Researcher: The site on this DUF5675 domain-containing protein from Pseudomonadota mixes hydrophobic strand residues with acidic loops. How can a helical minibinder of 65 residues cover one while accommodating the other?

The target: MELTLKRRIFTDESTIGELLSEQGEHVCYVLEDRMREISGKPVSQWKVAGATAIPTGRYRIIWDMSNRFKKETLRLLNVPGYEGIRIHKGNRSKETEGCLLPETAVSEDLVSHSADALERIEKLICPCLAQEEVWITIANETV

The starting binder: QLPEEIEEIAEEAAKEASDEEAFEVISKRANKIIKKYGIKSRREARKILIRLIMALDKIRRKRRQ

Predicted starting complex, target first:
Amino acid sequence: MELTLKRRIFTDESTIGELLSEQGEHVCYVLEDRMREISGKPVSQWKVAGATAIPTGRYRIIWDMSNRFKKETLRLLNVPGYEGIRIHKGNRSKETEGCLLPETAVSEDLVSHSADALERIEKLICPCLAQEEVWITIANETV
Amino acid sequence: QLPEEIEEIAEEAAKEASDEEAFEVISKRANKIIKKYGIKSRREARKILIRLIMALDKIRRKRRQ
């Protein structure tokens, strides 16, 4: 399974991307820290600790236990310069240090937006993880 | 007021022919709003971005109906 996270909105404070299914259909929005990546430069040259979106690239997704969240979550493997990058609910910056925070525009209830989006992602991915590898490609929407 | 300005920006973005152009409008206007209202918290800035996206999607849903 091949997913795409297309980063669409870039501000000084954060990044919003669109998660696309293998068929190119909208799944949800994803909130990240500020995009600071400089093409052709290693992560150490542009990363600001606790405040930087992960580098663009293709990452494998697994499902395993998070000691931080005390439950199993989706995790991205082999992210350069980062450890423990996960897809999880929440909008607190101290807990996001490069993590992917799903959001959905279909719910009018702001409190449940992240939970609904995370459930959609998990329902898409988790049944497939027992049978195949799941990959996410993170790309900037550049002109 | 901020809620009215969010709606105005979403309507401006919704006029663009492509999603890429609409998101570019939001990116530029979101940075200006964050400065205009003195938003220094990443948490509050992220709430503004979510509100902008939700407003854009709401306008686009209505236009498809």

Modeller: Its second and third helices lie across the site. Every structure and outcome here is computed, not measured. Each step mutates the incumbent, the best binder so far.

Researcher: Binder Ala30 grazes target Thr11. What does Ala30Lys do?

Modeller: It makes a poorer predicted binder, with no reliable placement. Lysine may be too long for this spot.

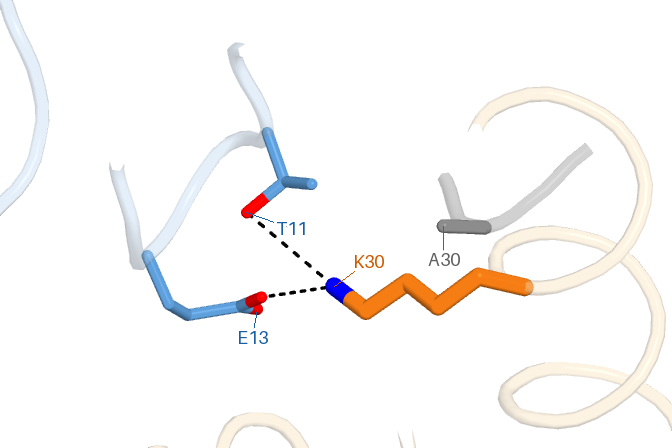
Ala30Lys near target Thr11 and Glu13, with the old side chain gray, the new one orange and target residues blue. Throughout, dashed lines are the polar contacts of just the one model drawn; the discussion ignores those that don't recur across predictions.

Researcher: What about Lys35Ile, Arg43Tyr and Ile53Asn? Lys35 has no steady partner, Arg43 touches target Arg92, and Ile53 meets target Ile9, Ile16 and Tyr29.

Modeller: This is a poorer predicted binder, and its pose is uncertain. Burying polar asparagine among hydrophobic residues could be costly, though any of the mutations may contribute.

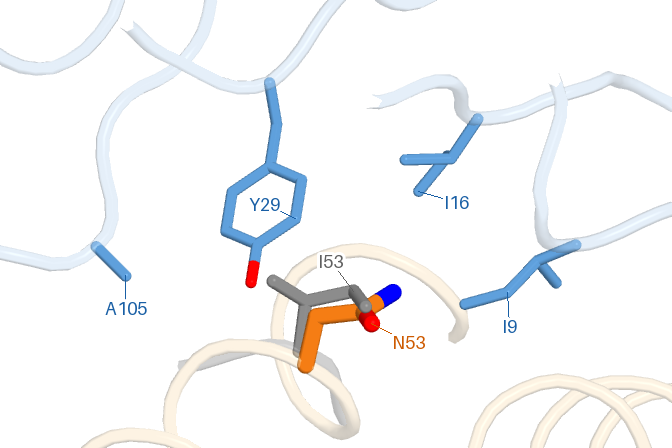
Ile53Asn, overlaid on the earlier pose, with target Ile9, Ile16 and Tyr29.

Researcher: And Ile53Met alone, at that same patch?

Modeller: It is an about equally good predicted binder, so the start remains the incumbent. Methionine keeps the same partners, suggesting some freedom in hydrophobic shape.

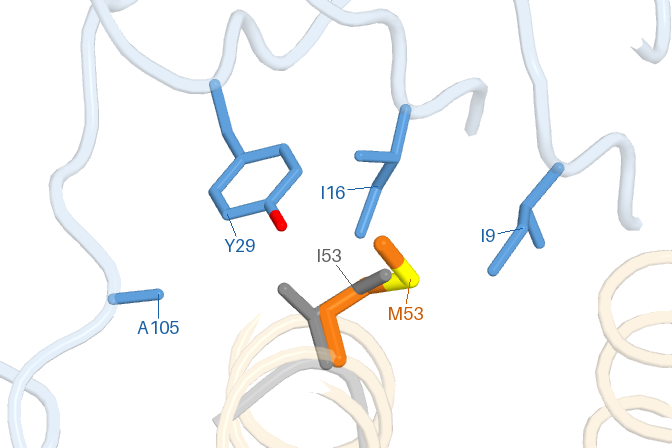
Ile53Met with target Ile9, Ile16 and Tyr29.

Researcher: Leu49 rests against target Thr11, Ser14 and Ile16. How does Leu49Tyr fare?

Modeller: A poorer predicted binder results, without a dependable pose. The rigid ring probably lacks room.

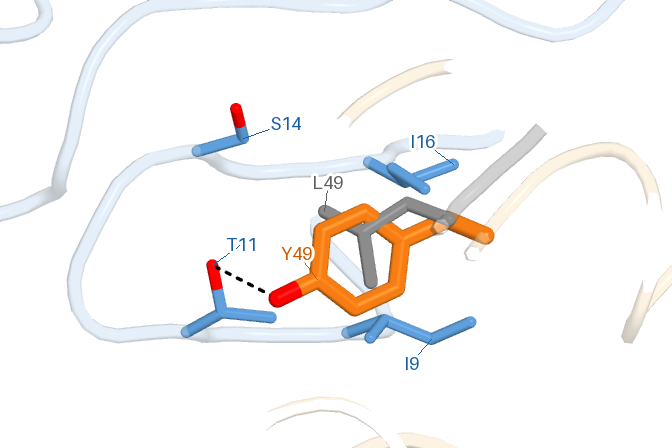
Leu49Tyr with target Thr11, Ser14 and Ile16.

Researcher: Take Glu20Leu with Ile26Lys. Glu20 sits against the like-charged target Glu141, and Ile26 touches target Ile9.

Modeller: The pair gives a poorer predicted binder with no clear docking. Putting a charge against Ile9 may outweigh any relief from repulsion.

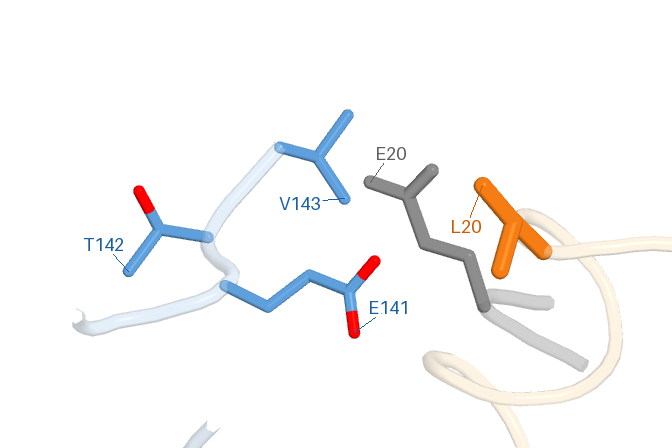
Glu20Leu with target Glu141, Thr142 and Val143.

Researcher: Suppose Glu20Gln replaces that acid, alongside Ile50Leu, where isoleucine touches target Glu103.

Modeller: That is a far better predicted binder and becomes the incumbent. Gln20 meets target Thr142, while Leu50 adds target Ile16, Tyr29 and Val106. Less repulsion and fuller hydrophobic burial are both plausible causes, and this step cannot separate them.

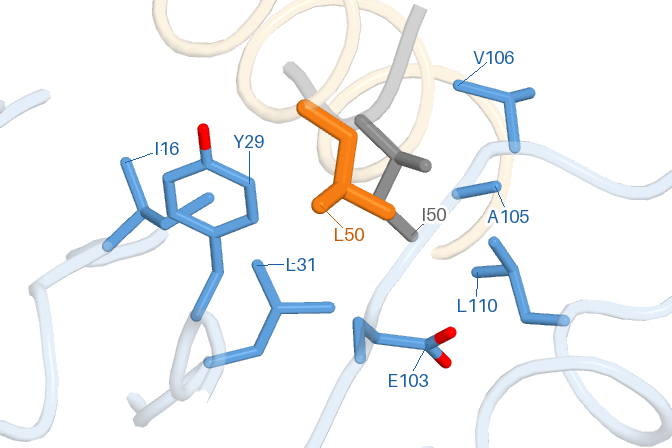
Ile50Leu with target Ile16, Tyr29, Glu103 and Val106.

Researcher: What of Ala45Lys and Asp57Gln? Ala45 touches target Glu13, and Asp57 hydrogen-bonds to target Tyr29 near acidic Glu18.

Modeller: They yield a poorer predicted binder. Lys45 forms a salt bridge with Glu13, but Gln57 only brushes Tyr29. The lost hydrogen bond may matter more than the improved charge pairing.

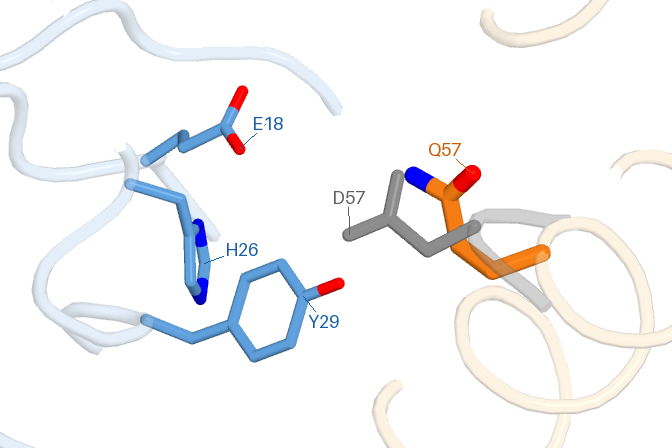
Asp57Gln with target Glu18 and Tyr29.

Researcher: Consider Phe23Leu, Arg42Lys and Ile53Val. Phe23 lies against target Arg8, Arg42 pairs with target Asp33, and Ile53 touches target Arg8, Ile9, Ile16 and Tyr29.

Modeller: The variant is a far poorer predicted binder and finds no convincing pose. Each replacement is smaller, so several contacts may loosen together.

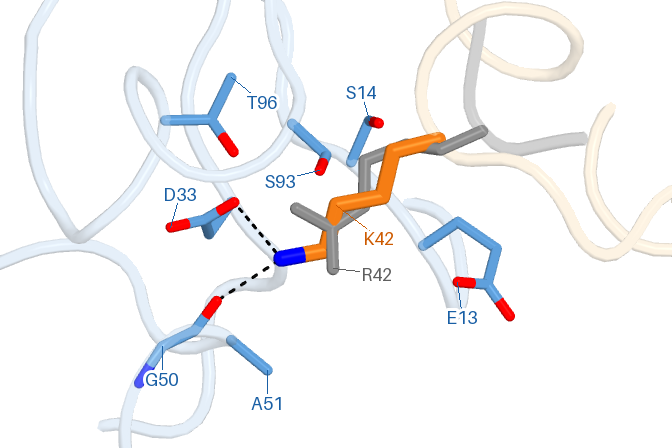
Arg42Lys with target Glu13 and Asp33.

Researcher: And Phe23Leu with Arg43Gly and Arg61Tyr? Arg43 now skims target Asn91 and Leu110, and Arg61 has no lasting contact.

Modeller: Again we get a far poorer predicted binder with an unresolved pose. Losing the ring beside target Arg8 is a shared suspect, but glycine can also destabilize a helix.

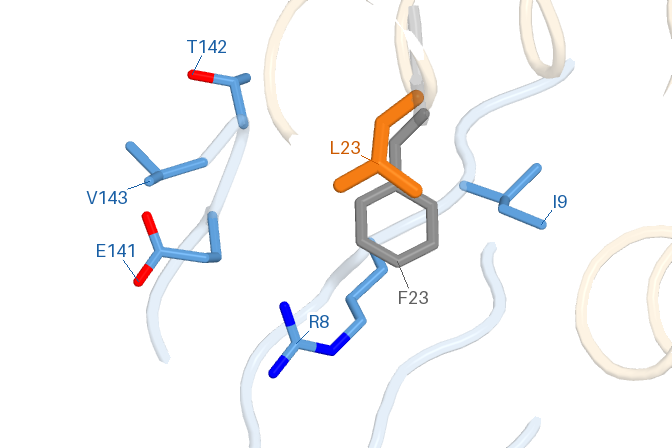
Phe23Leu with target Arg8 and Ile9.

Researcher: What happens against target Arg8 with Phe23Tyr alone?

Modeller: Tyrosine makes a better predicted binder, our new incumbent. It keeps the Arg8 contact, and binder Arg43 gains target Asp109. The hydroxyl may suit these polar surroundings, but the contacts offer no clear explanation.

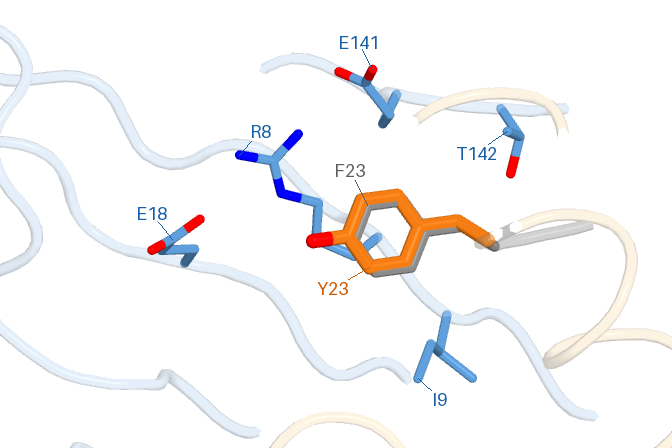
Phe23Tyr with target Arg8, Ile9 and Glu141.

Researcher: How about Asn31Gln and Arg46His? Asn31 touches target Thr11 and hydrogen-bonds to the Asp12 backbone. Arg46 lies against target Leu31, hydrogen-bonds to Ser14 and the Glu32 backbone, and pairs with Asp33.

Modeller: Together they make a poorer predicted binder. Gln31 keeps its backbone bond, whereas His46 still touches Ser14 and Leu31 but loses the hydrogen bonds and salt bridge. Short, mostly neutral histidine is the likelier cause.

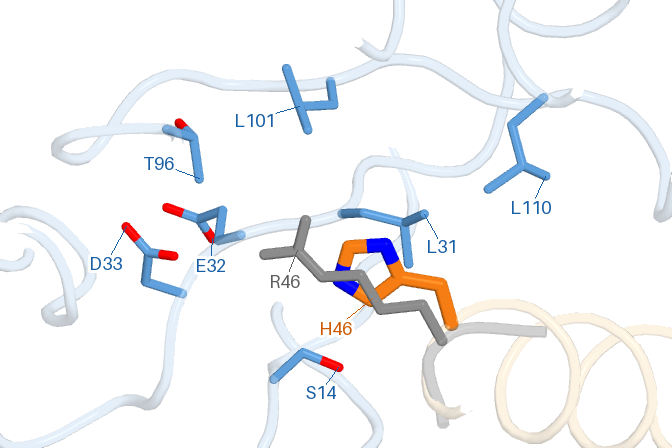
Arg46His with target Ser14, Leu31, Glu32 and Asp33.

Researcher: Suppose Asn31Gln comes with Glu24Arg and Leu49Met. Glu24 touches target Thr142, and Leu49 still meets target Thr11, Ser14 and Ile16.

Modeller: This better predicted binder takes over as incumbent, carrying all three mutations. Gln31 adds a hydrogen bond to target Glu13, Met49 extends to target Ile9, Phe10 and Thr15, and Arg24 has no steady partner. Longer, flexible side chains may follow the strands more closely, though none is tested alone.

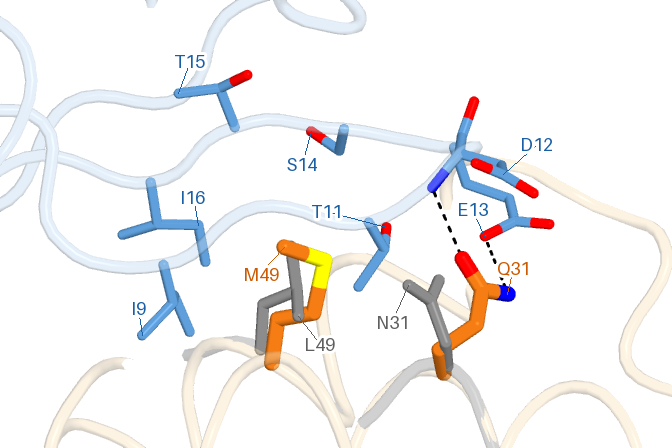
Leu49Met and Asn31Gln with target Ile9, Thr11, Asp12, Glu13 and Ile16.

Researcher: What about Ser27Ala with Met49Phe in that stretch? Ser27 touches target Ile9 and hydrogen-bonds to the Phe10 backbone.

Modeller: The result is a far poorer predicted binder, with no trustworthy placement. Alanine lacks the bonding hydroxyl, and phenylalanine may crowd the strands, as tyrosine seems to.

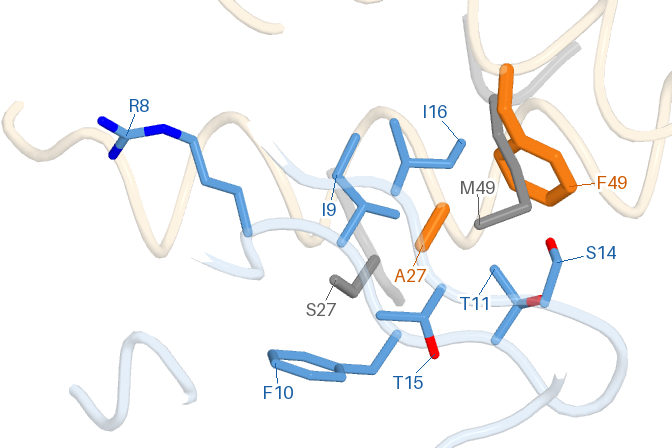
Met49Phe and Ser27Ala with target Ile9, Phe10 and Ile16.

Researcher: And Met49Leu, undoing that earlier mutation, plus Arg51Gln, where arginine touches target Val106?

Modeller: That makes a far poorer predicted binder. Leu49 gives up target Phe10 and Thr15, and Gln51 has no stable contact. Leucine served in earlier incumbents, so the loss at position 51 may share the blame.

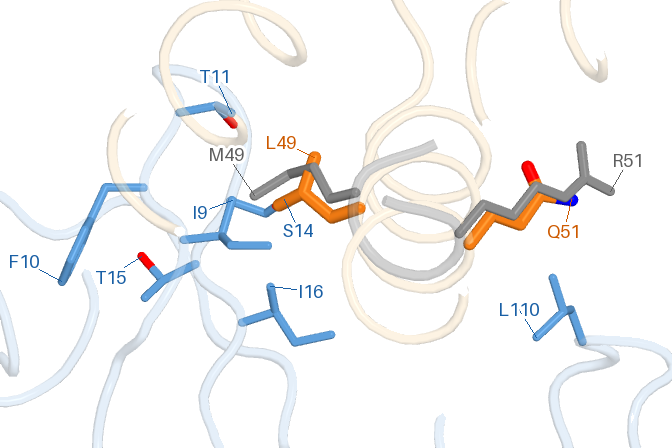
Met49Leu and Arg51Gln with target Phe10, Thr15 and Leu110.

Researcher: Take Ser27Gln and Gln31Asn, at positions that hydrogen-bond to the target backbone at Phe10 and Asp12, respectively.

Modeller: A far poorer predicted binder emerges. Gln27 keeps its bond and adds one to target Thr142, but Asn31 loses those to Asp12 and Glu13. Since asparagine reaches Asp12 in earlier designs, the bulkier Gln27 may be shifting the helix.

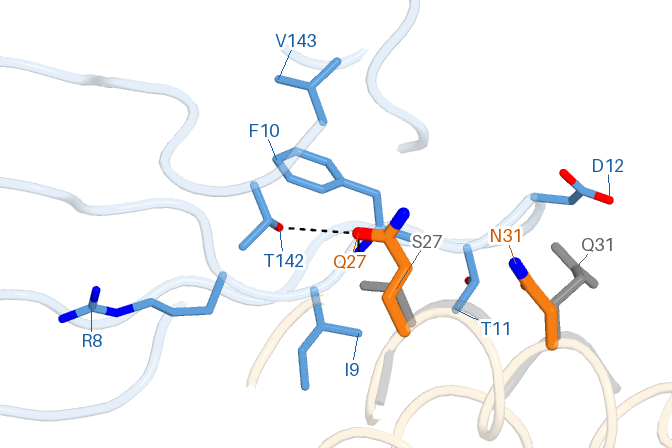
Ser27Gln and Gln31Asn with target Phe10, Asp12 and Thr142.

Researcher: Met49 spans the target from Ile9 to Ile16. What does Met49Thr do alone?

Modeller: It gives a poorer predicted binder. Threonine retains only Ile9 and Ile16, and probably leaves space unfilled.

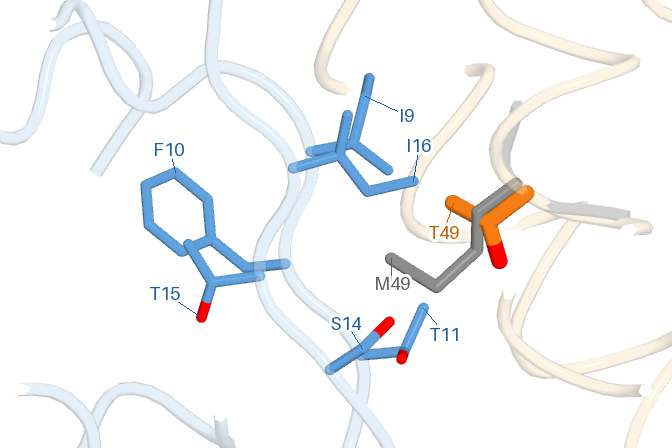
Met49Thr with target Ile9, Thr11, Ser14 and Ile16.

Researcher: And Ile26Ala, Ala45Ile and Met54Gln? Ile26 touches target Ile9, Ala45 target Glu13, and Met54 target Tyr29 and Ala105.

Modeller: As a predicted binder it is about level, so the incumbent stays. Ala26 and Ile45 keep their partners, while Gln54 retains only Tyr29. These positions seem tolerant, unless gains and losses cancel.

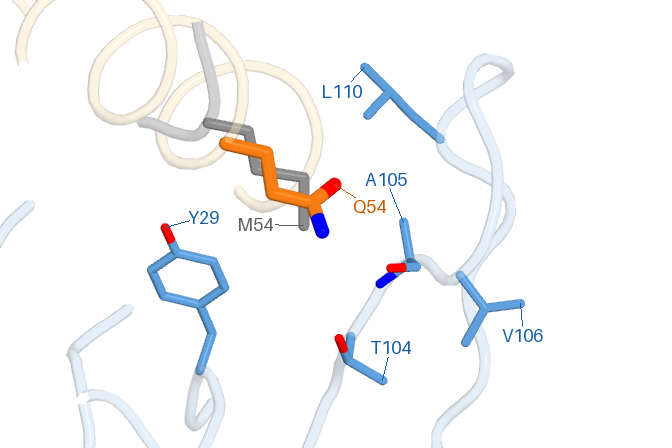
Met54Gln with target Tyr29 and Ala105.

Researcher: Which design is best overall?

Modeller: The one carrying Glu20Gln, Phe23Tyr, Glu24Arg, Asn31Gln, Leu49Met and Ile50Leu. It is a far better predicted binder than the start, with a confidently modelled interface.

Its sequence: QLPEEIEEIAEEAAKEASDQEAYRVISKRAQKIIKKYGIKSRREARKIMLRLIMALDKIRRKRRQ

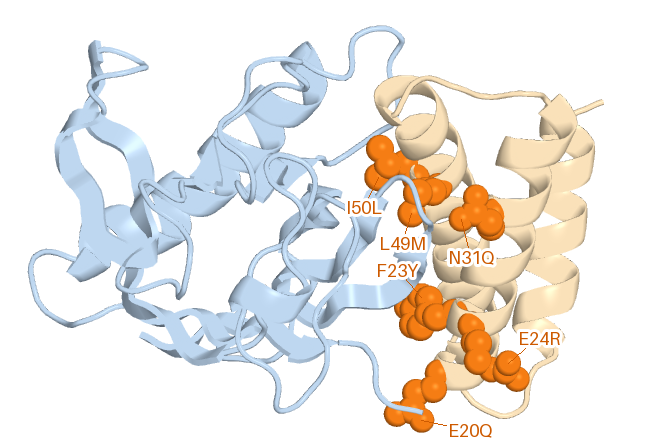
The final complex, with the target pale blue, the binder pale orange and side chains differing from the start as orange spheres.

Researcher: What does this target want from a binder?

Modeller: The predictions favor a hydrophobic center over target Ile9, Ile16 and Tyr29, made of binder Met49, Leu50 and either isoleucine or methionine at 53. Position 49 seems to need length and flexibility, so avoid rings or a short side chain there.

Around that center, they favor binder Tyr23 against target Arg8 and neutral Gln20 near target Glu141. Small Ser27 and longer Gln31 bond to the target backbone, Arg42 and Arg46 pair with target Asp33, and Asp57 bonds to target Tyr29. Most of these preferences are inferred from combined mutations. They suggest keeping charges and polar groups off the hydrophobic patch, and not trading existing hydrogen bonds for new contacts.